A helical minibinder against a NIPSNAP domain-containing protein

The surface covered by this binder, on a NIPSNAP domain-containing protein from Sphingomonadaceae, centred on a helical stretch bearing tryptophan and phenylalanine side chains. An arginine and an asparagine lay at one edge, and nonpolar strand residues and the target's C-terminal segment completed the site. All structures and binding outcomes described here were computed, and none came from an assay.

Target sequence: MSTATTIYVIDEIVALPGKGRALLEAYHERYAPGARARGMALDRVLVSPPMWLDDDSNTITISWTIQGAPAWWGMSFQSRNDPGVADWWAEVDEMIVRRSRHFATAESDIAEICNV

Starting binder sequence: SEEVMKLIRKLLQELKERTKNATEDEFMDVAMEKFLKFKKKVKDPKDQAVFAKKLFIVYKDWLRRLAQ

Co-folded model of the target and the binder:
Amino acid sequence: MSTATTIYVIDEIVALPGKGRALLEAYHERYAPGARARGMALDRVLVSPPMWLDDDSNTITISWTIQGAPAWWGMSFQSRNDPGVADWWAEVDEMIVRRSRHFATAESDIAEICNV
Amino acid sequence: SEEVMKLIRKLLQELKERTKNATEDEFMDVAMEKFLKFKKKVKDPKDQAVFAKKLFIVYKDWLRRLAQ
């Protein structure tokens, strides 16, 4: 196993009322295979509240890992250059109130990733 | 090596200068340009990893300034 620092890629998605389950199913079917091909490994999927809502919005948090900064930049550039990724987000945004993506590292890895 | 480190510093300085007032999309485009330029000139994976880590630090600092 590489000495690369793990980077987390975290999506937080608020689905339109009643659309949470359909959104997550589409994410797994249409987005996830490409993400894995770009080097991301699925870490976990969390659904809030912890049930599917028929008439209100679920918040879905999806955590991925990728090993090391070179892999992260490579994944990011591939994603930005893939029209299928852009088309996916444009289409699924019709089921989304709002979404964000954040990048993170474990607290214990901050010194290593910051090159101190 | 010292020559590689000079190139890293040059490319990252150019990135910082070009992205002072950039949107995030513009930042990522310039970052991609500089990283691809570096990879074209420097093939050693260890040196590429150094560039990638420093580039990530520049990106983090840029995000921090944007949030303020």

The 68-residue binder met this surface with its second and third helices. Helix 2 lay against the target's Trp73, Phe77, Arg80 and Asn81. Helix 3 also covered Trp73, along with Ile7, Ala69, Pro70, Trp72, Phe103 and residues near the target's C terminus. Each variant added one mutation to the best design so far and was compared with it.

With Phe35Trp introduced in helix 2, the predicted verdict for binding was no change. The phenylalanine had rested against the target's Trp73 and Phe77, whereas the larger indole met Pro70 and Phe77. One nonpolar contact apparently made up for another, and Phe35 was kept.

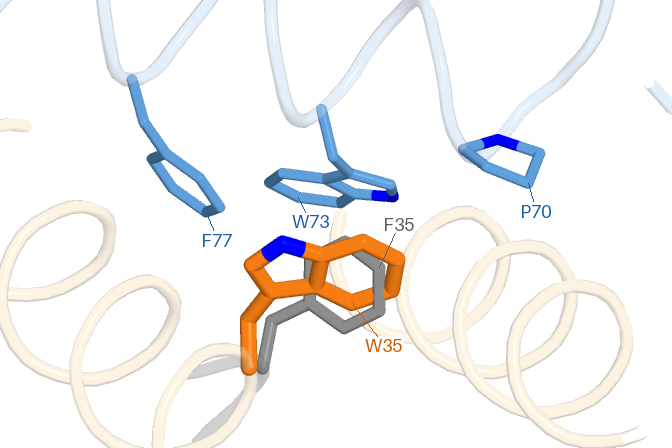
Phe35Trp beside the target's Pro70, Trp73 and Phe77, with the old side chain in gray, the new one in orange and target residues in blue. Each close-up shows one of several predicted models, with close polar atoms joined by dashes; the discussion ignores those that don't recur across predictions.

In the computational screen, Ile57Glu in helix 3 was predicted to weaken binding. Isoleucine had touched the target's Cys114, but glutamate found no lasting partner. An unpaired charge probably suited this spot less well than a hydrocarbon side chain, and the mutation was dropped.

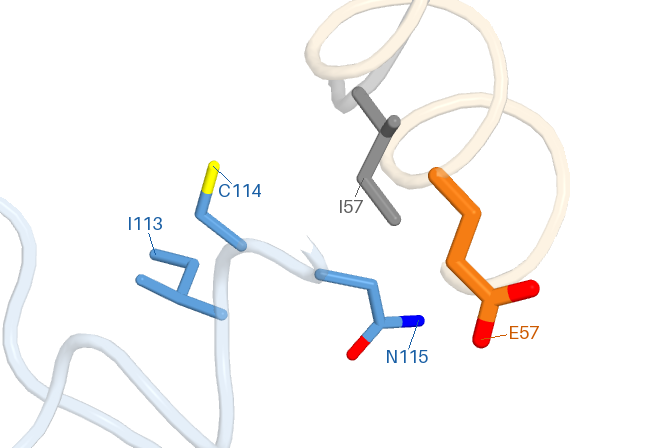
Ile57Glu with the target's Ile113, Cys114 and Asn115.

The computed outcome of Leu55Phe, also in helix 3, was a loss in engagement of the target. Leucine had lain against the target's Trp73. The rigid aromatic ring may have fitted poorly there, but the variant could not be placed reliably on the target, so its contacts were unknown.

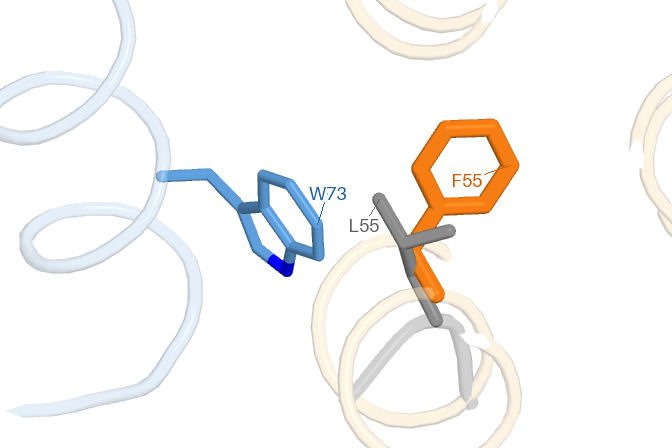
Leu55Phe with the target's Trp73.

When Phe35Leu was introduced, predicted binding stayed about the same. Leucine preserved the contacts with the target's Trp73 and Phe77, suggesting that nonpolar bulk served here whether or not it was aromatic. The starting sequence remained the best design so far.

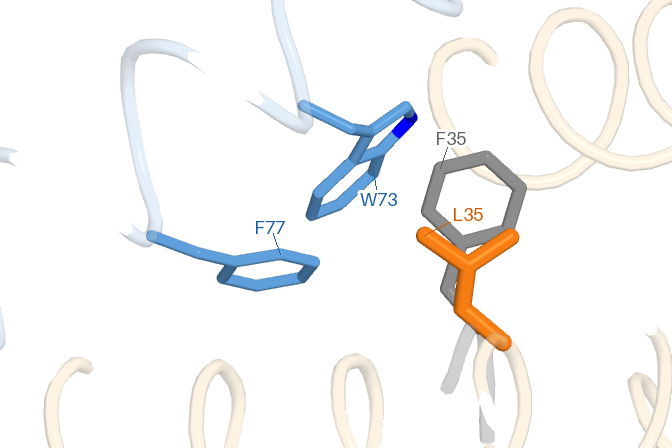
Phe35Leu beside Trp73 and Phe77 of the target.

Ala52Tyr, in helix 3, was predicted to weaken binding. Alanine had nestled against the target's Ala69 and Pro70 and made a backbone hydrogen bond to Trp73. No trustworthy bound arrangement emerged for the variant, plausibly because so close an approach left room for a methyl group but not a phenol ring.

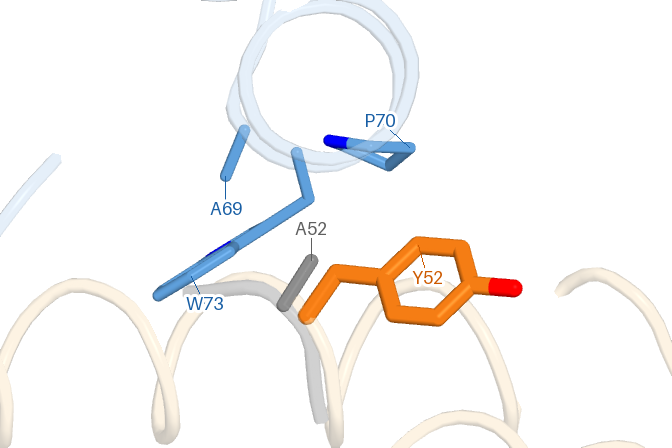
Ala52Tyr with the target's Ala69, Pro70 and Trp73.

The modelled outcome of Asp29Glu in helix 2 was no change in engagement. Aspartate had formed a salt bridge with the target's Arg80, which the longer glutamate did not maintain. Elsewhere, the binder's Lys53 gained a hydrogen bond to the target backbone at Asn115. The lost ion pair may have been worth little, as is common where water competes.

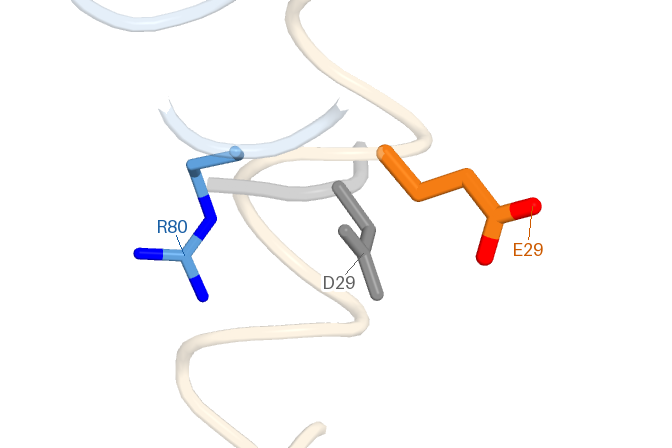
Asp29Glu with the target's Arg80.

With Asp29Tyr in place, the predicted verdict was again no change. Tyrosine made no persistent contact, and the target's Arg80 lost both this salt bridge and its backbone hydrogen bond with the binder's Asp25. Both substitutions thus suggested that Asp29 was dispensable, although it stayed in the design.

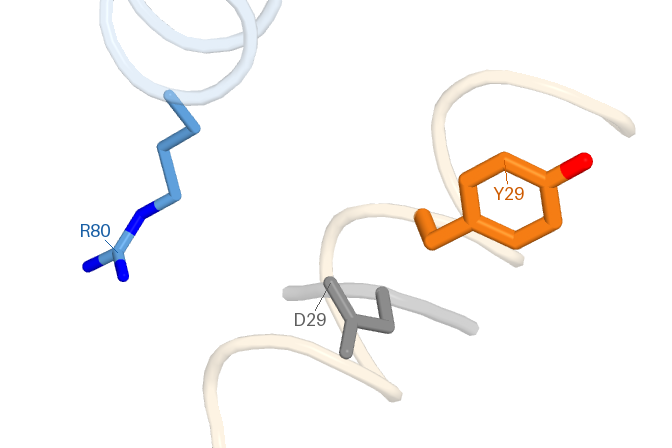
Asp29Tyr beside Arg80 of the target.

In the screen, Met32Glu in helix 2 was predicted to strengthen binding greatly. Methionine had leaned on the target's Phe77 and Asn81. Glutamate kept the Phe77 contact and formed a hydrogen bond to Asn81, so its methylenes and polar tip probably matched this boundary between a ring and an amide.

Packing also shifted elsewhere. The binder's Ala31, Phe35 and Lys53 gained contacts with the target's Phe77, Pro70 and Ile113, respectively, while the binder's Phe56, Ile57 and Tyr59 lost theirs with Ile113, Cys114 and Trp72. This variant became the best design so far.

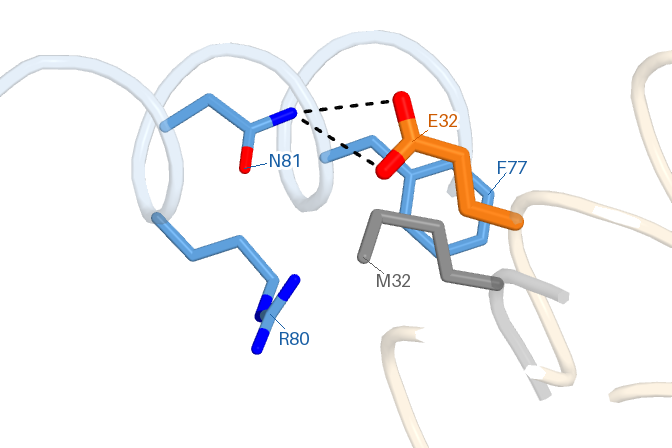
Met32Glu with the target's Phe77, Arg80 and Asn81.

The computed outcome of Leu55Ile was a large loss in engagement. Isoleucine still touched the target's Trp73, as leucine had. The binder's Phe35 and Lys53 gave up their new contacts with Pro70 and Ile113, while its Phe56 and Tyr59 regained earlier ones. This partial reversal hinted at a change in how the binder sat, though it did not explain the size of the loss.

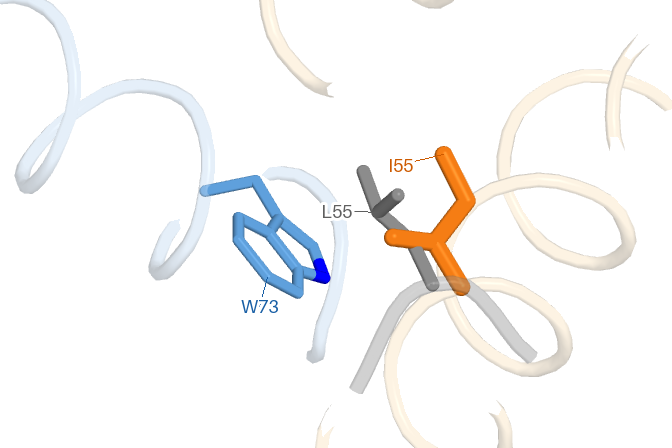
Leu55Ile beside the target's Trp73.

When Pro45Leu was introduced in helix 3, the predicted verdict was impairment. Proline had made no stable contact, and leucine only grazed the target's Met1, while the binder's Lys53 parted from the target's Ile113. Proline may have helped shape the beginning of the helix, but the contacts left the cause uncertain.

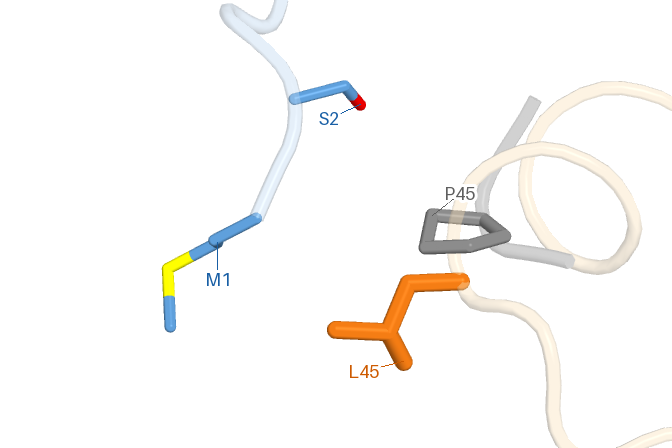
Pro45Leu with the target's Met1 and Ser2.

Tyr59Asn, farther along helix 3, was predicted to weaken binding. The tyrosine had lain against the target's Trp73, whereas asparagine held no contact, and the binder's Phe56 also lost touch with the target's Phe103. A short polar side chain seemed unable to cover this aromatic patch.

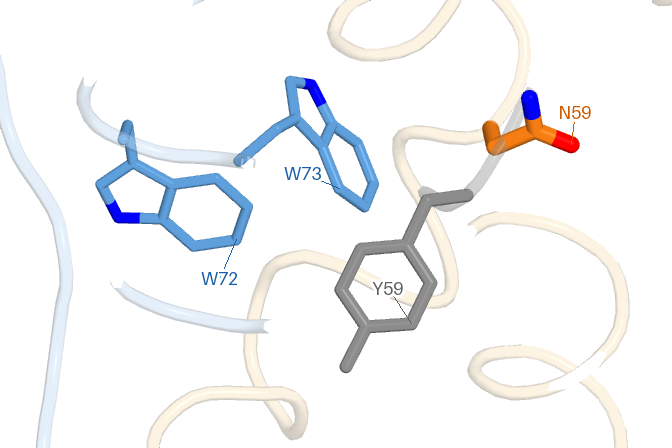
Tyr59Asn beside Trp72 and Trp73 of the target.

The modelled outcome of Val4Thr in helix 1 was no change in engagement. Neither valine nor the similarly shaped threonine had a regular partner on the target, consistent with a position away from the interface. Val4 was retained.

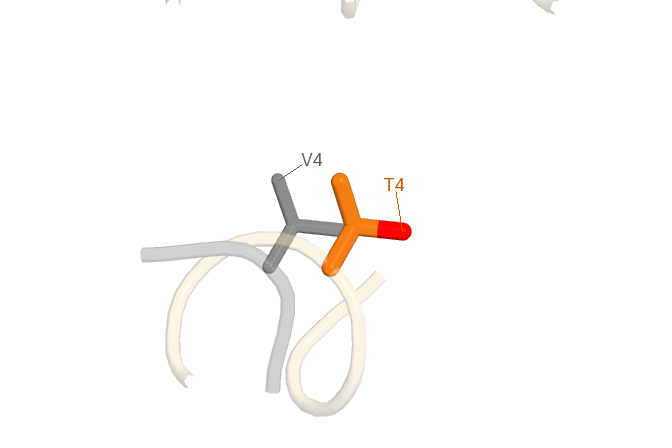
Val4Thr, with no target residue near enough to be drawn.

With Ala31Trp introduced in helix 2, the predicted verdict was severe impairment. Alanine had sat against the target's Phe77, and the variant yielded no dependable model of the complex. The indole was probably too large for the space between the helix and the target. The best design so far still carried Met32Glu alone.

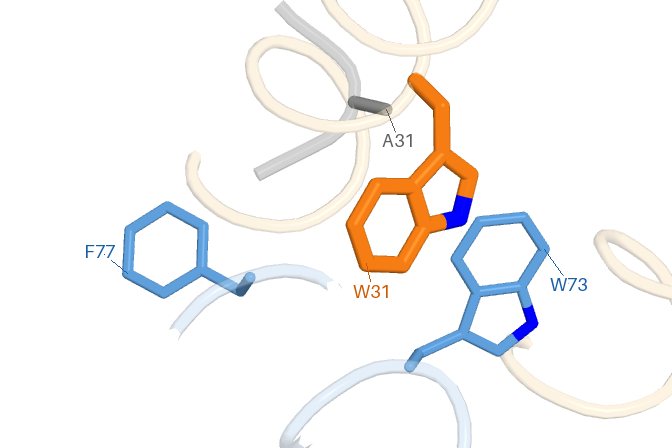
Ala31Trp with the target's Trp73 and Phe77.

In the screen, Phe56Met in helix 3 was predicted to strengthen binding. Both side chains contacted the target's Ile7, Ala69, Trp72, Trp73 and Phe103. With methionine, however, the binder's Tyr59 recovered its contacts with Trp72 and Phe103, and its Lys54 formed a hydrogen bond to the target backbone at Val116. The flexible thioether may have fitted this nonpolar pocket more easily than a ring, letting its neighbours settle. The mutation was carried forward.

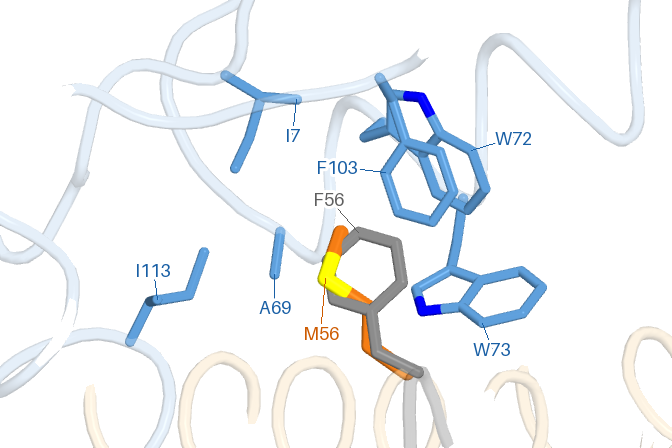
Phe56Met among the target's Ile7, Ala69, Trp72, Trp73, Phe103 and Ile113.

The computed outcome of Lys46Arg in helix 3 was no change in engagement. Lysine had lacked a steady partner, and arginine merely brushed the target's Thr3. The hydrogen bond from the binder's Lys54 to Val116 disappeared without evident cost, and Lys46 was kept.

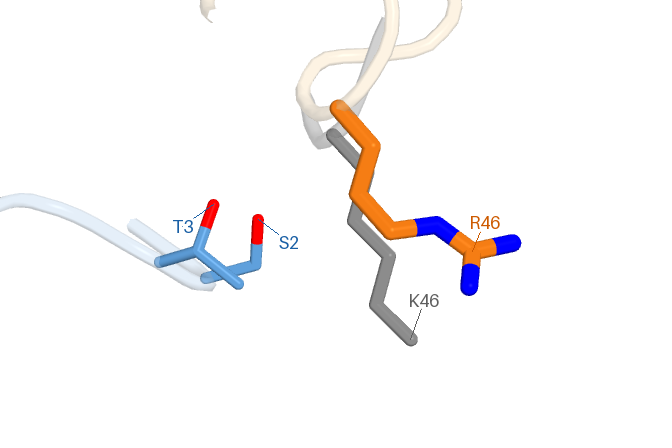
Lys46Arg with the target's Ser2 and Thr3.

When Tyr59Phe was introduced, predicted binding was essentially unaltered. Phenylalanine met the target's Trp72, Trp73 and Phe103 just as tyrosine had. Taken with the asparagine variant, this suggested that the ring mattered and the hydroxyl did not. Tyr59 stayed.

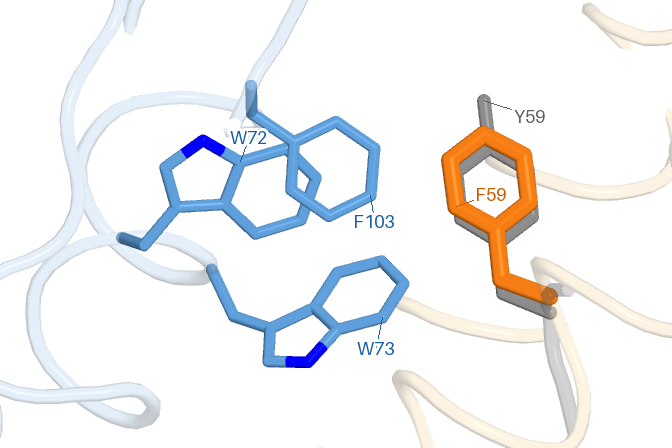
Tyr59Phe beside the target's Trp72, Trp73 and Phe103.

Lys60Val, in helix 3, was predicted to strengthen binding. Lysine had made no lasting contact, valine only skimmed the target's Phe103, and the binder's Lys54 lost its hydrogen bond to Val116. These contacts did not account for the gain, although removing a charge beside a nonpolar patch may have helped. This variant became the best design so far.

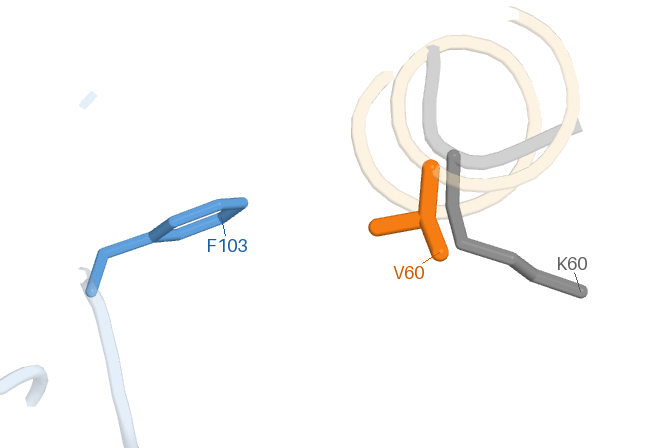
Lys60Val with the target's Phe103.

The modelled outcome of Leu55Val was no change in engagement. Valine kept leucine's contact with the target's Trp73, while the binder's Phe35 drew away from Pro70. Valine branches next to the backbone as isoleucine does, so branching alone could not explain the earlier loss with Leu55Ile. Its smaller size, or the intervening mutations at positions 56 and 60, may have made the difference. Leu55 was retained.

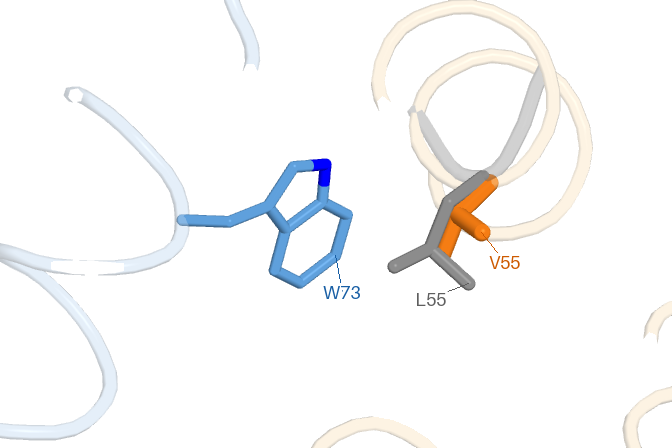
Leu55Val beside Trp73 of the target.

With Glu32Gln introduced, the predicted verdict was no change. Glutamine reproduced both the packing against the target's Phe77 and the hydrogen bond to Asn81. The advantage over methionine therefore seemed to come from hydrogen bonding at the same reach, without a need for negative charge. Glu32 was kept.

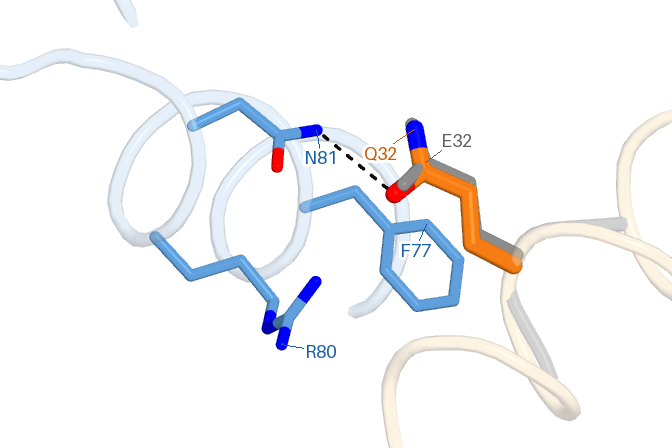
Glu32Gln with the target's Phe77, Arg80 and Asn81.

The best design overall was Met32Glu+Phe56Met+Lys60Val. It was predicted to bind far better than the starting design, and its interface was modelled with confidence.

Final binder sequence: SEEVMKLIRKLLQELKERTKNATEDEFMDVAEEKFLKFKKKVKDPKDQAVFAKKLMIVYVDWLRRLAQ

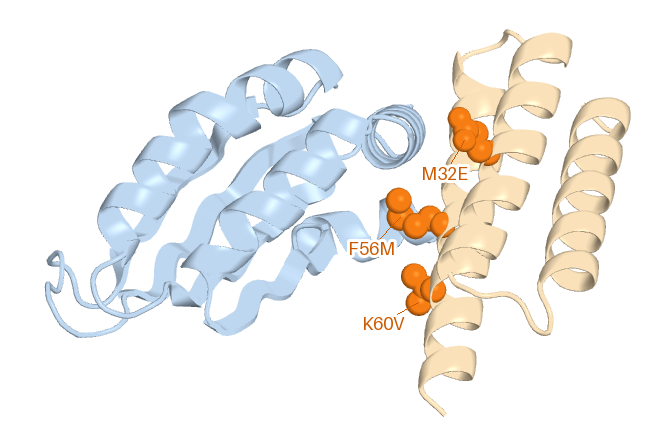
The whole final complex, with the target in pale blue, the binder in pale orange and the side chains changed by Met32Glu+Phe56Met+Lys60Val as orange spheres.

The predictions favored a binder that fitted closely around the target's Trp73 and Phe77. On binder helix 2, this meant a small residue at position 31 and glutamate or glutamine at 32 to span Phe77 and Asn81, with phenylalanine, leucine or tryptophan all acceptable at 35. The binder's Asp25 and Met28 also contacted the target but were never varied, while the salt bridge from position 29 appeared optional.

On helix 3, the predictions favored alanine at 52, leucine or valine at 55, methionine over phenylalanine at 56, an aromatic ring at 59 and valine over lysine at 60. They argued against bulky rings at 31, 52 and 55, isoleucine at 55, glutamate at 57, asparagine at 59 and leucine in place of Pro45. Although the target surface was rich in aromatic residues, no newly introduced ring improved predicted binding, and side chains matched to the local space and polarity fared best.